# Mutating a minibinder against the mRNA interferase MazF

The target is the mRNA interferase MazF from Pseudomonadaceae.

Target sequence: MMRITEAVRKQLKPGDLIRIALDPTVGSETQKTRPCIVLTEQALNAVSRTIIVVPLSTGSGPIMRLFPVLDPTQNDCGMHGSAVVTQMRALDPVARQGQWLGRVTDPAFLDAVRLNLAATLGITLDLLDPR

Starting binder: NKKEKKELKKQLKMIKKIEKFVENGFKGKDELLEQAKEVVESSSGYNKFLANLVVALLLSVLKAKSKESAEKIVKTRGGAIAEEVKDRLKQ

A model of the two together, with the target as the first chain:
């Protein structure tokens, strides 16, 4: 595991797995320190102090099965859980003393997370439009 | 409630059409895309969110690098969506 310094943040890219504190939070917001998937492009992370992430959760419930599930074989650091896209966060990983864990190695999983988010935003038909 | 169940049945049919699309070697893409648009446009409320997940499934299939990868996507993601739809049909 590697502490996320400013230099590390500038290299973060979609599919990177980090461990980061989500607190402070309120209400039903996902809490504690959790593995998260980085969504923002490297070029943006290099110039923005905040990144956008999606937390992994091992919780259960009816809607939980609708989120993409990361299998330990789909990454190089043994992470698992549901990518809860409705709990996405914009966070400063340096200030929150985050740790880089590794990467999602299955590009189909990363695509599934992105498309799941598009579905929650109601924009999947726009993605089908051939122009 | 009857309208909602009709919407959910359309979604199950659409998932099966996506499965057959993969099985037949990705033939009939344009017709499938039009059918997917109709499913979303005819759905409302929470069912519209589920319909958007069905379109996300189709998009994942269209981006797949191989037939084997597409089959895995349908089995896993398609299966999860279908289970949610089936459970809501029972209510």
């Amino acid at each position: 595991m590697m502490r996320i310094t400013e230099a590390v943040r500038k290299q973060l890219k979609p599919g990177d797995l980090i461990r980061i504190a989500l607190d402070p939070t309120v209400g039903s917001e996902t809490q504690k320190t959790r593995p998260c998937i980085v969504l923002t492009e490297q070029a943006l992370n290099a110039v923005s102090r905040t990144i956008i992430v999606v937390p992994l959760s091992t919780g259960s419930g009816p809607i939980m099965r609708l989120f993409p599930v990361l299998d330990p074989t789909q990454n190089d650091c043994g992470m698992h859980g549901s990518a809860v896209v409705t709990q996405m966060r914009a966070l400063d990983p340096v200030a929150r003393q985050g740790q880089w864990l590794g990467r999602v190695t299955d590009p189909a999983f990363l695509d599934a997370v992105r498309l799941n988010l598009a579905a929650t935003l109601g924009i999947t038909l726009d993605l089908l439009d051939p122009r | 409630n009857k309208k909602e169940k009709k919407e959910l049945k359309k979604q199950l049919k659409m998932i099966k059409k996506i499965e057959k699309f993969v099985e037949n070697g990705f033939k009939g893409k344009d017709e499938l895309l039009e059918q997917a648009k109709e499913v979303v446009e005819s759905s409302s409320g929470y069912n519209k969110f589920l319909a958007n997940l069905v379109v996300a499934l189709l998009l994942s299939v269209l981006k797949a690098k191989s037939k084997e990868s597409a089959e895995k996507i349908v089995k896993t993601r398609g299966g999860a969506i279908a289970e949610e739809v089936k459970d809501r049909l029972k209510q």

Every structure and change in binding described here is a computational prediction, and none is confirmed by measurement.

## Binder helix 3 against the target's helical face

Step 1 is F49L, which the calculations indicate is neutral toward complex formation, so the starting design remains the reference. The binder's F49, in helix 3, rests against target L66, A119 and T120, whereas the smaller leucine only grazes the last two. Binder N52 also loses its backbone hydrogen bond to target T124, and binder K63 gains packing against target D111. The aromatic ring appears dispensable.

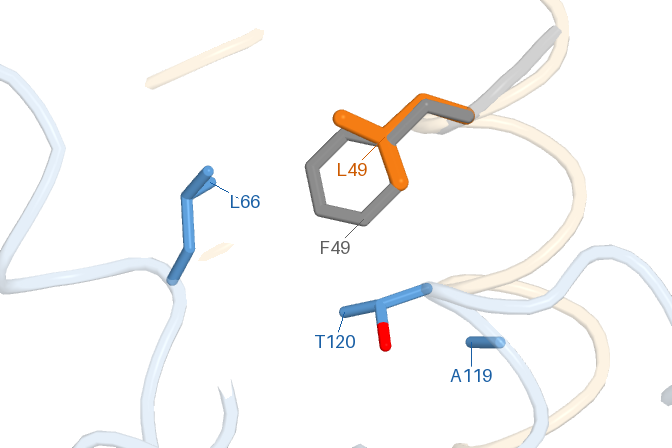
F49L beside target L66, A119 and T120, with the old side chain in gray, the new one in orange and target residues in blue. Dashes in these pictures mark polar contacts in a single prediction; only those that persist from model to model count as bonds in the text.

Step 2 models A56Y, and the complex is greatly destabilized. The binder's A56 lies directly against target L115, and with tyrosine no reliable bound arrangement emerges. There are no new contacts to interpret, but the likely cause is a ring too large for a space that fits a methyl group. Alanine stays.

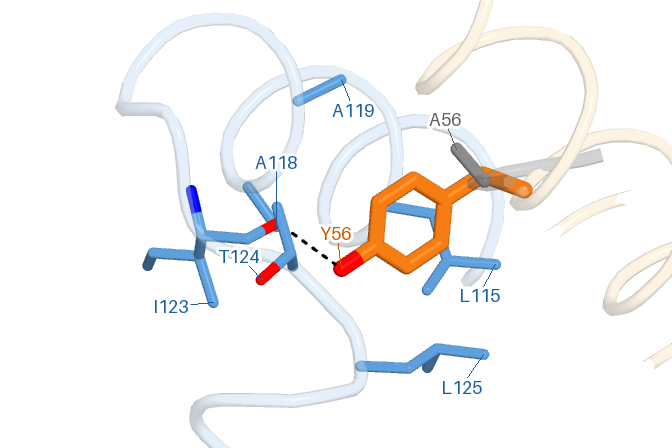
A56Y with target L115, A118, A119 and neighboring residues.

## Binder helix 4 and the region around target R65

In step 3, were the binder to take on E84W, the predicted result would be a large loss of binding. E84, in helix 4, forms a salt bridge with target R65 and touches L66. Tryptophan keeps the L66 contact and reaches target P62 and I63, but cannot pair with the arginine's charge. The added nonpolar contact seems a poor trade, and the mutation is dropped.

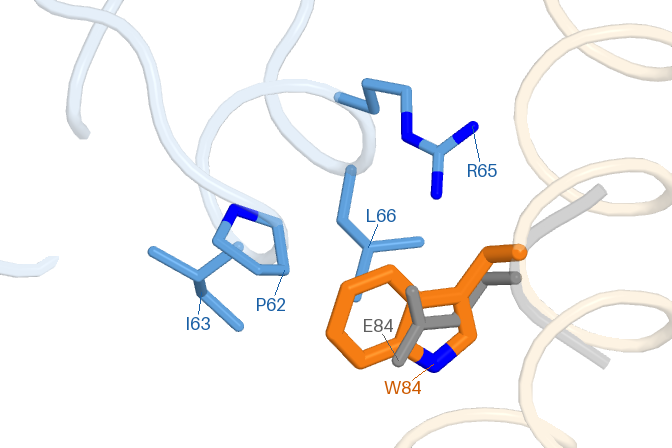
E84W with target P62, I63, R65 and L66.

Step 4 puts R77L on the binder; predicted affinity decreases relative to the reference. R77 donates hydrogen bonds to the target backbone at L66 and F67, while leucine has no side-chain donor and hardly reaches L66. The binder's N52 and K63 shift as in step 1, where predicted binding holds, so the missing arginine bonds are the likelier cause. R77 is retained.

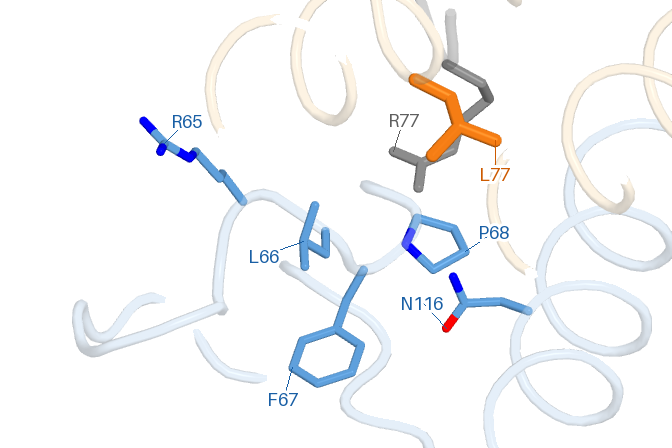
R77L with target R65, L66, F67, P68 and N116.

## The rim of the interface

For K72R in step 5, the calculations show no real effect on complex formation. The binder's K72, in helix 4, only brushes target D106, and arginine makes no lasting contact. Exchanging one positive side chain for another seems to matter little this far out, and the reference stands.

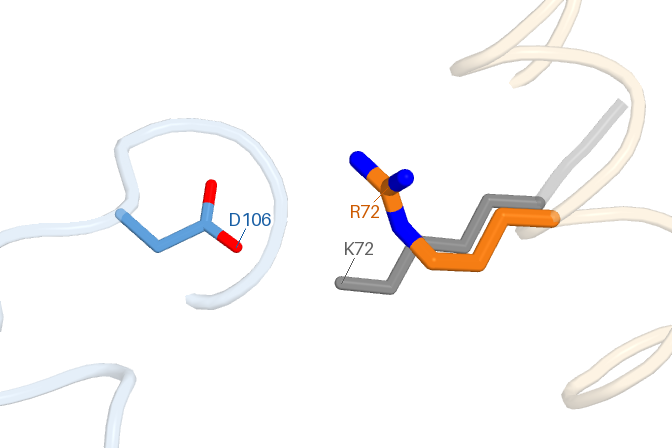
K72R with target D106.

When K63W is modeled in step 6, the complex is essentially unaffected. The binder's K63, in helix 3, forms a salt bridge with target D111; tryptophan instead lies against D111 and L115. The new packing may offset the lost charge pair. With no net gain, lysine stays.

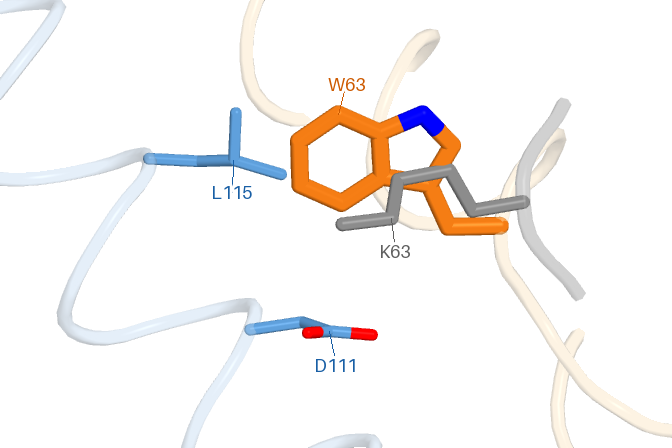
K63W with target D111 and L115.

Step 7 tries L33K, and the expected result is an improvement in binding. This position in binder helix 2 packs against target L128 both before and after, so the contacts do not explain the gain. Lysine's long hydrocarbon stem can plausibly preserve the packing while its charged tip faces water. L33K enters the reference.

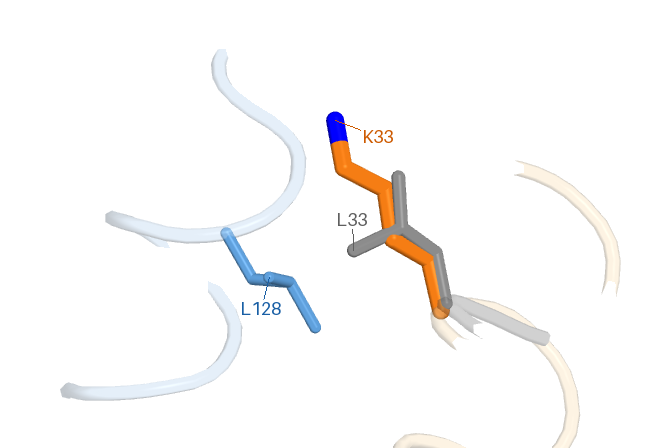
L33K with target L128.

## Binder helix 3 near target T124

Step 8 introduces N52Y; predicted affinity roughly matches the reference. The binder's N52 sits against target A119 and G122 and hydrogen bonds to T124, both through backbone and through side chain. Tyrosine keeps the packing and the backbone bond but gives up the other, and binder V55 loses touch with target L125. A ring is evidently tolerated here, though this one is not adopted.

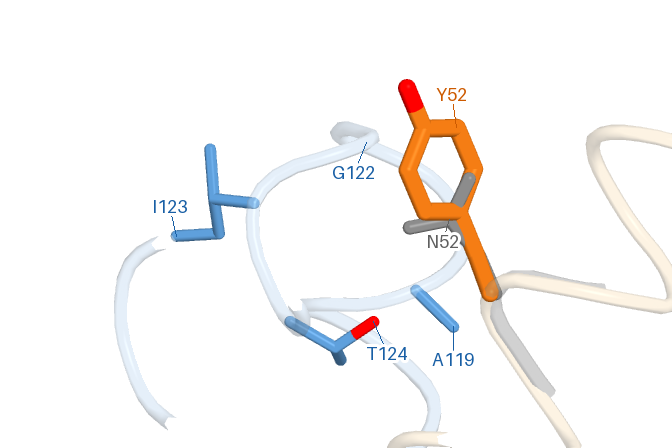
N52Y with target A119, G122, I123 and T124.

The calculations for step 9 indicate that L59T strongly disfavors complex formation. The binder's L59 nestles among target L115, T124, L127 and L128, and the shorter, more polar threonine reaches only L115. This probably leaves a gap in a largely hydrophobic patch. Leucine is kept.

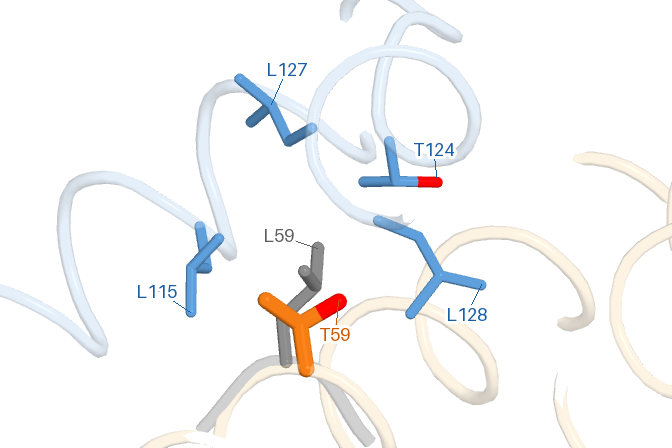
L59T with target L115, T124, L127 and L128.

## The binder side chain facing target R65

With E84Q modeled in step 10, the complex is sharply destabilized. Glutamine still touches target R65 and L66 and adds a hydrogen bond to the backbone of P62, but the salt bridge is gone, and binder L53 loses contact with target L66. Because glutamine is nearly the size of glutamate, this result and step 3 together suggest that the negative charge is what counts. E84 stays.

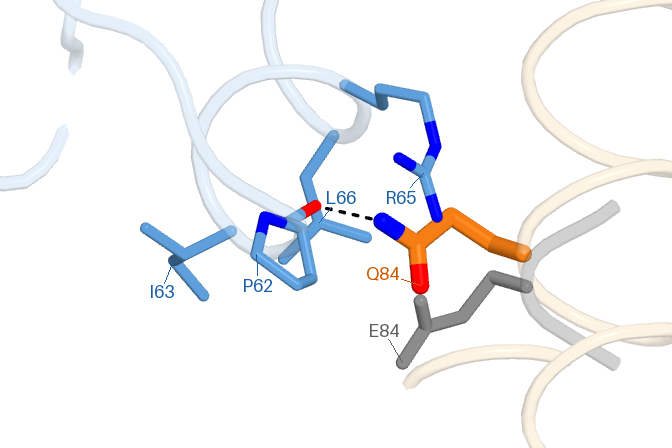
E84Q with target P62, I63, R65 and L66.

## The binder side chain facing target G122

Were the binder to adopt N52H, as in step 11, predicted binding would improve. Histidine still packs against target A119 and G122 and keeps the side-chain hydrogen bond to T124, although the backbone bond disappears. Its compact polar ring may combine a snug fit with the bond that tyrosine loses, but the contacts alone do not account for the advantage over asparagine. N52H joins L33K in the reference.

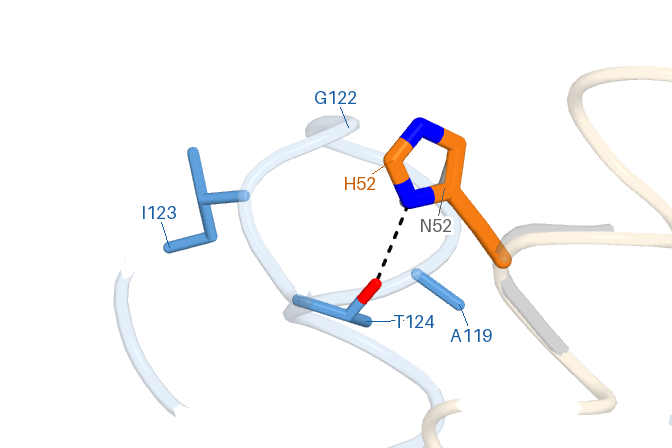
N52H with target A119, G122, I123 and T124.

## Positions flanking the main contacts

Step 12 places E83A in binder helix 4; predicted affinity is about level with the reference. Both glutamate and alanine make only glancing contact with target R65. Unlike its neighbor E84, this acid forms no salt bridge, which probably explains why removing it costs nothing evident. The reference is unchanged.

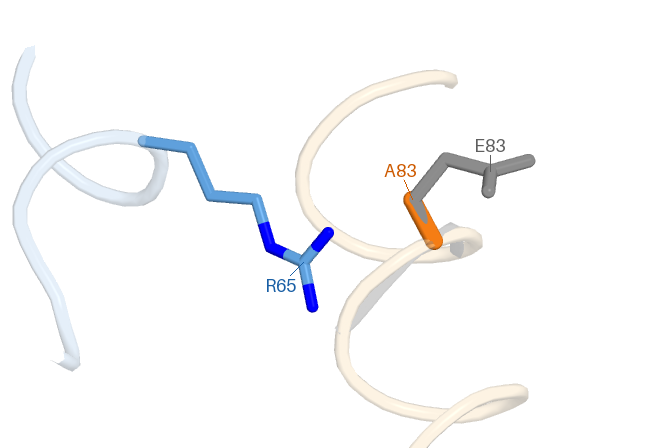
E83A with target R65.

In step 13, the calculations indicate that S60L favors complex formation. The small serine in binder helix 3 scarcely reaches target L115, whereas leucine settles against D111, A112 and L115. Binder K63 also gains packing against target D111. Leucine appears to fill unused space and extend the hydrophobic contact along the target helix. S60L is carried forward.

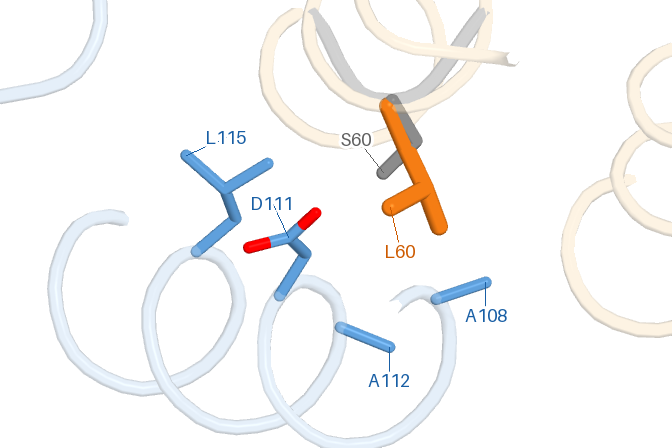
S60L with target A108, D111, A112 and L115.

Modeling E34K in step 14 leaves the complex about as stable as before. Neither side chain at this position in binder helix 2 holds a contact with the target, which fits the indifference to a reversed charge. Binder L59 loses its contact with target T124 at no apparent cost. The mutation is not kept.

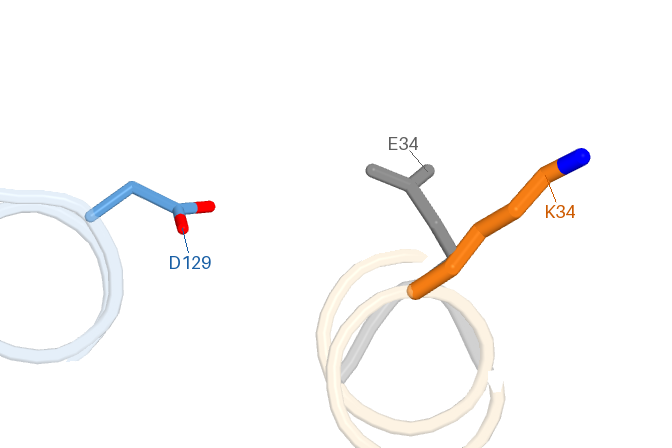
E34K with target D129.

## Binder positions opposite target R65 and D111

Step 15 applies E84W to the current reference, and the predicted result is a severe loss of binding. Glutamate still pairs with target R65 and touches L66 in the reference, while the tryptophan variant yields no trustworthy docked structure. The mutations adopted since step 3 do not seem to make up for the missing salt bridge. E84 is retained.

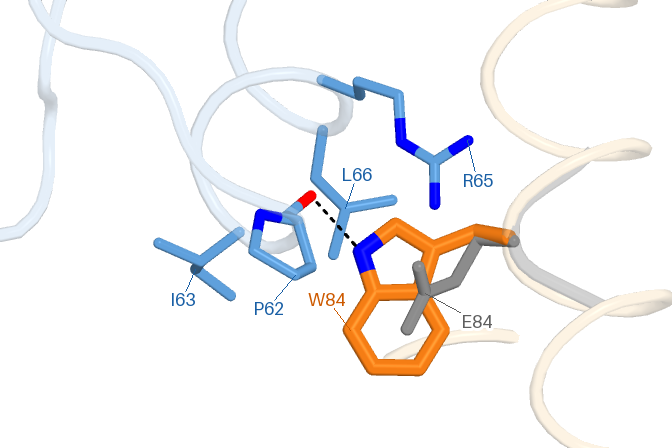
E84W with target P62, I63, R65 and L66.

Step 16 tests K63M on the binder; predicted affinity falls far below the reference. Lysine here packs against target D111, as does methionine. Elsewhere, binder K37 and V40 lose target L125 and binder V55 loses target T124, while binder F49 and L59 gain target L66 and L125, respectively.

Lost charge alone is a weak explanation, since uncharged tryptophan is tolerated in step 6, though on an earlier reference. The binder may be sitting differently, but the local contacts do not show why. Lysine stays.

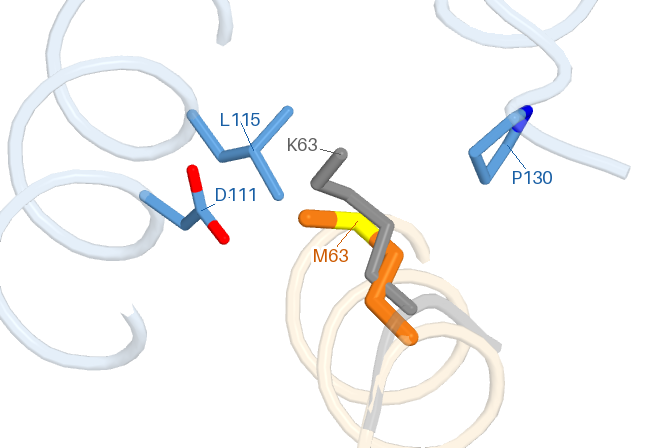
K63M with target D111, L115 and P130.

## The resulting design

The best design carries L33K, N52H and S60L. Its predicted binding is far better than that of the starting binder, and its interface is modeled with confidence.

Final binder: NKKEKKELKKQLKMIKKIEKFVENGFKGKDELKEQAKEVVESSSGYNKFLAHLVVALLLLVLKAKSKESAEKIVKTRGGAIAEEVKDRLKQ

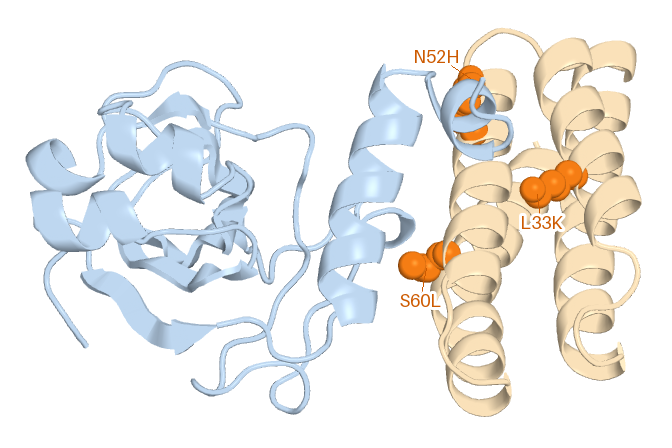
The whole final complex, with the target in pale blue, the binder in pale orange and side chains that differ from the start as orange spheres.

## What MazF asks of a binder

The predictions favor a close nonpolar fit between binder helix 3 and the target surface formed by L115, A119, L127 and L128. Leucine suits binder position 59, a small alanine suits 56, and leucine at 60 extends the contact to target A112. Histidine is the best residue tried at binder position 52, where it hydrogen bonds to target T124. From binder helix 2, lysine is preferred to leucine at 33, against target L128.

On binder helix 4, the predictions favor polar partners: glutamate at 84 for target R65, and arginine at 77 for the target backbone around L66 and F67. Binder D87 also pairs with target R65, though no step tests it. Binder positions 34, 49, 72 and 83 tolerate the substitutions tried without benefiting.

The changes to avoid, according to the models, are a bulky ring at binder position 56, a short polar residue at 59, loss of hydrogen bonding at 77, an uncharged residue at 84 and, at least in the final design, methionine at 63.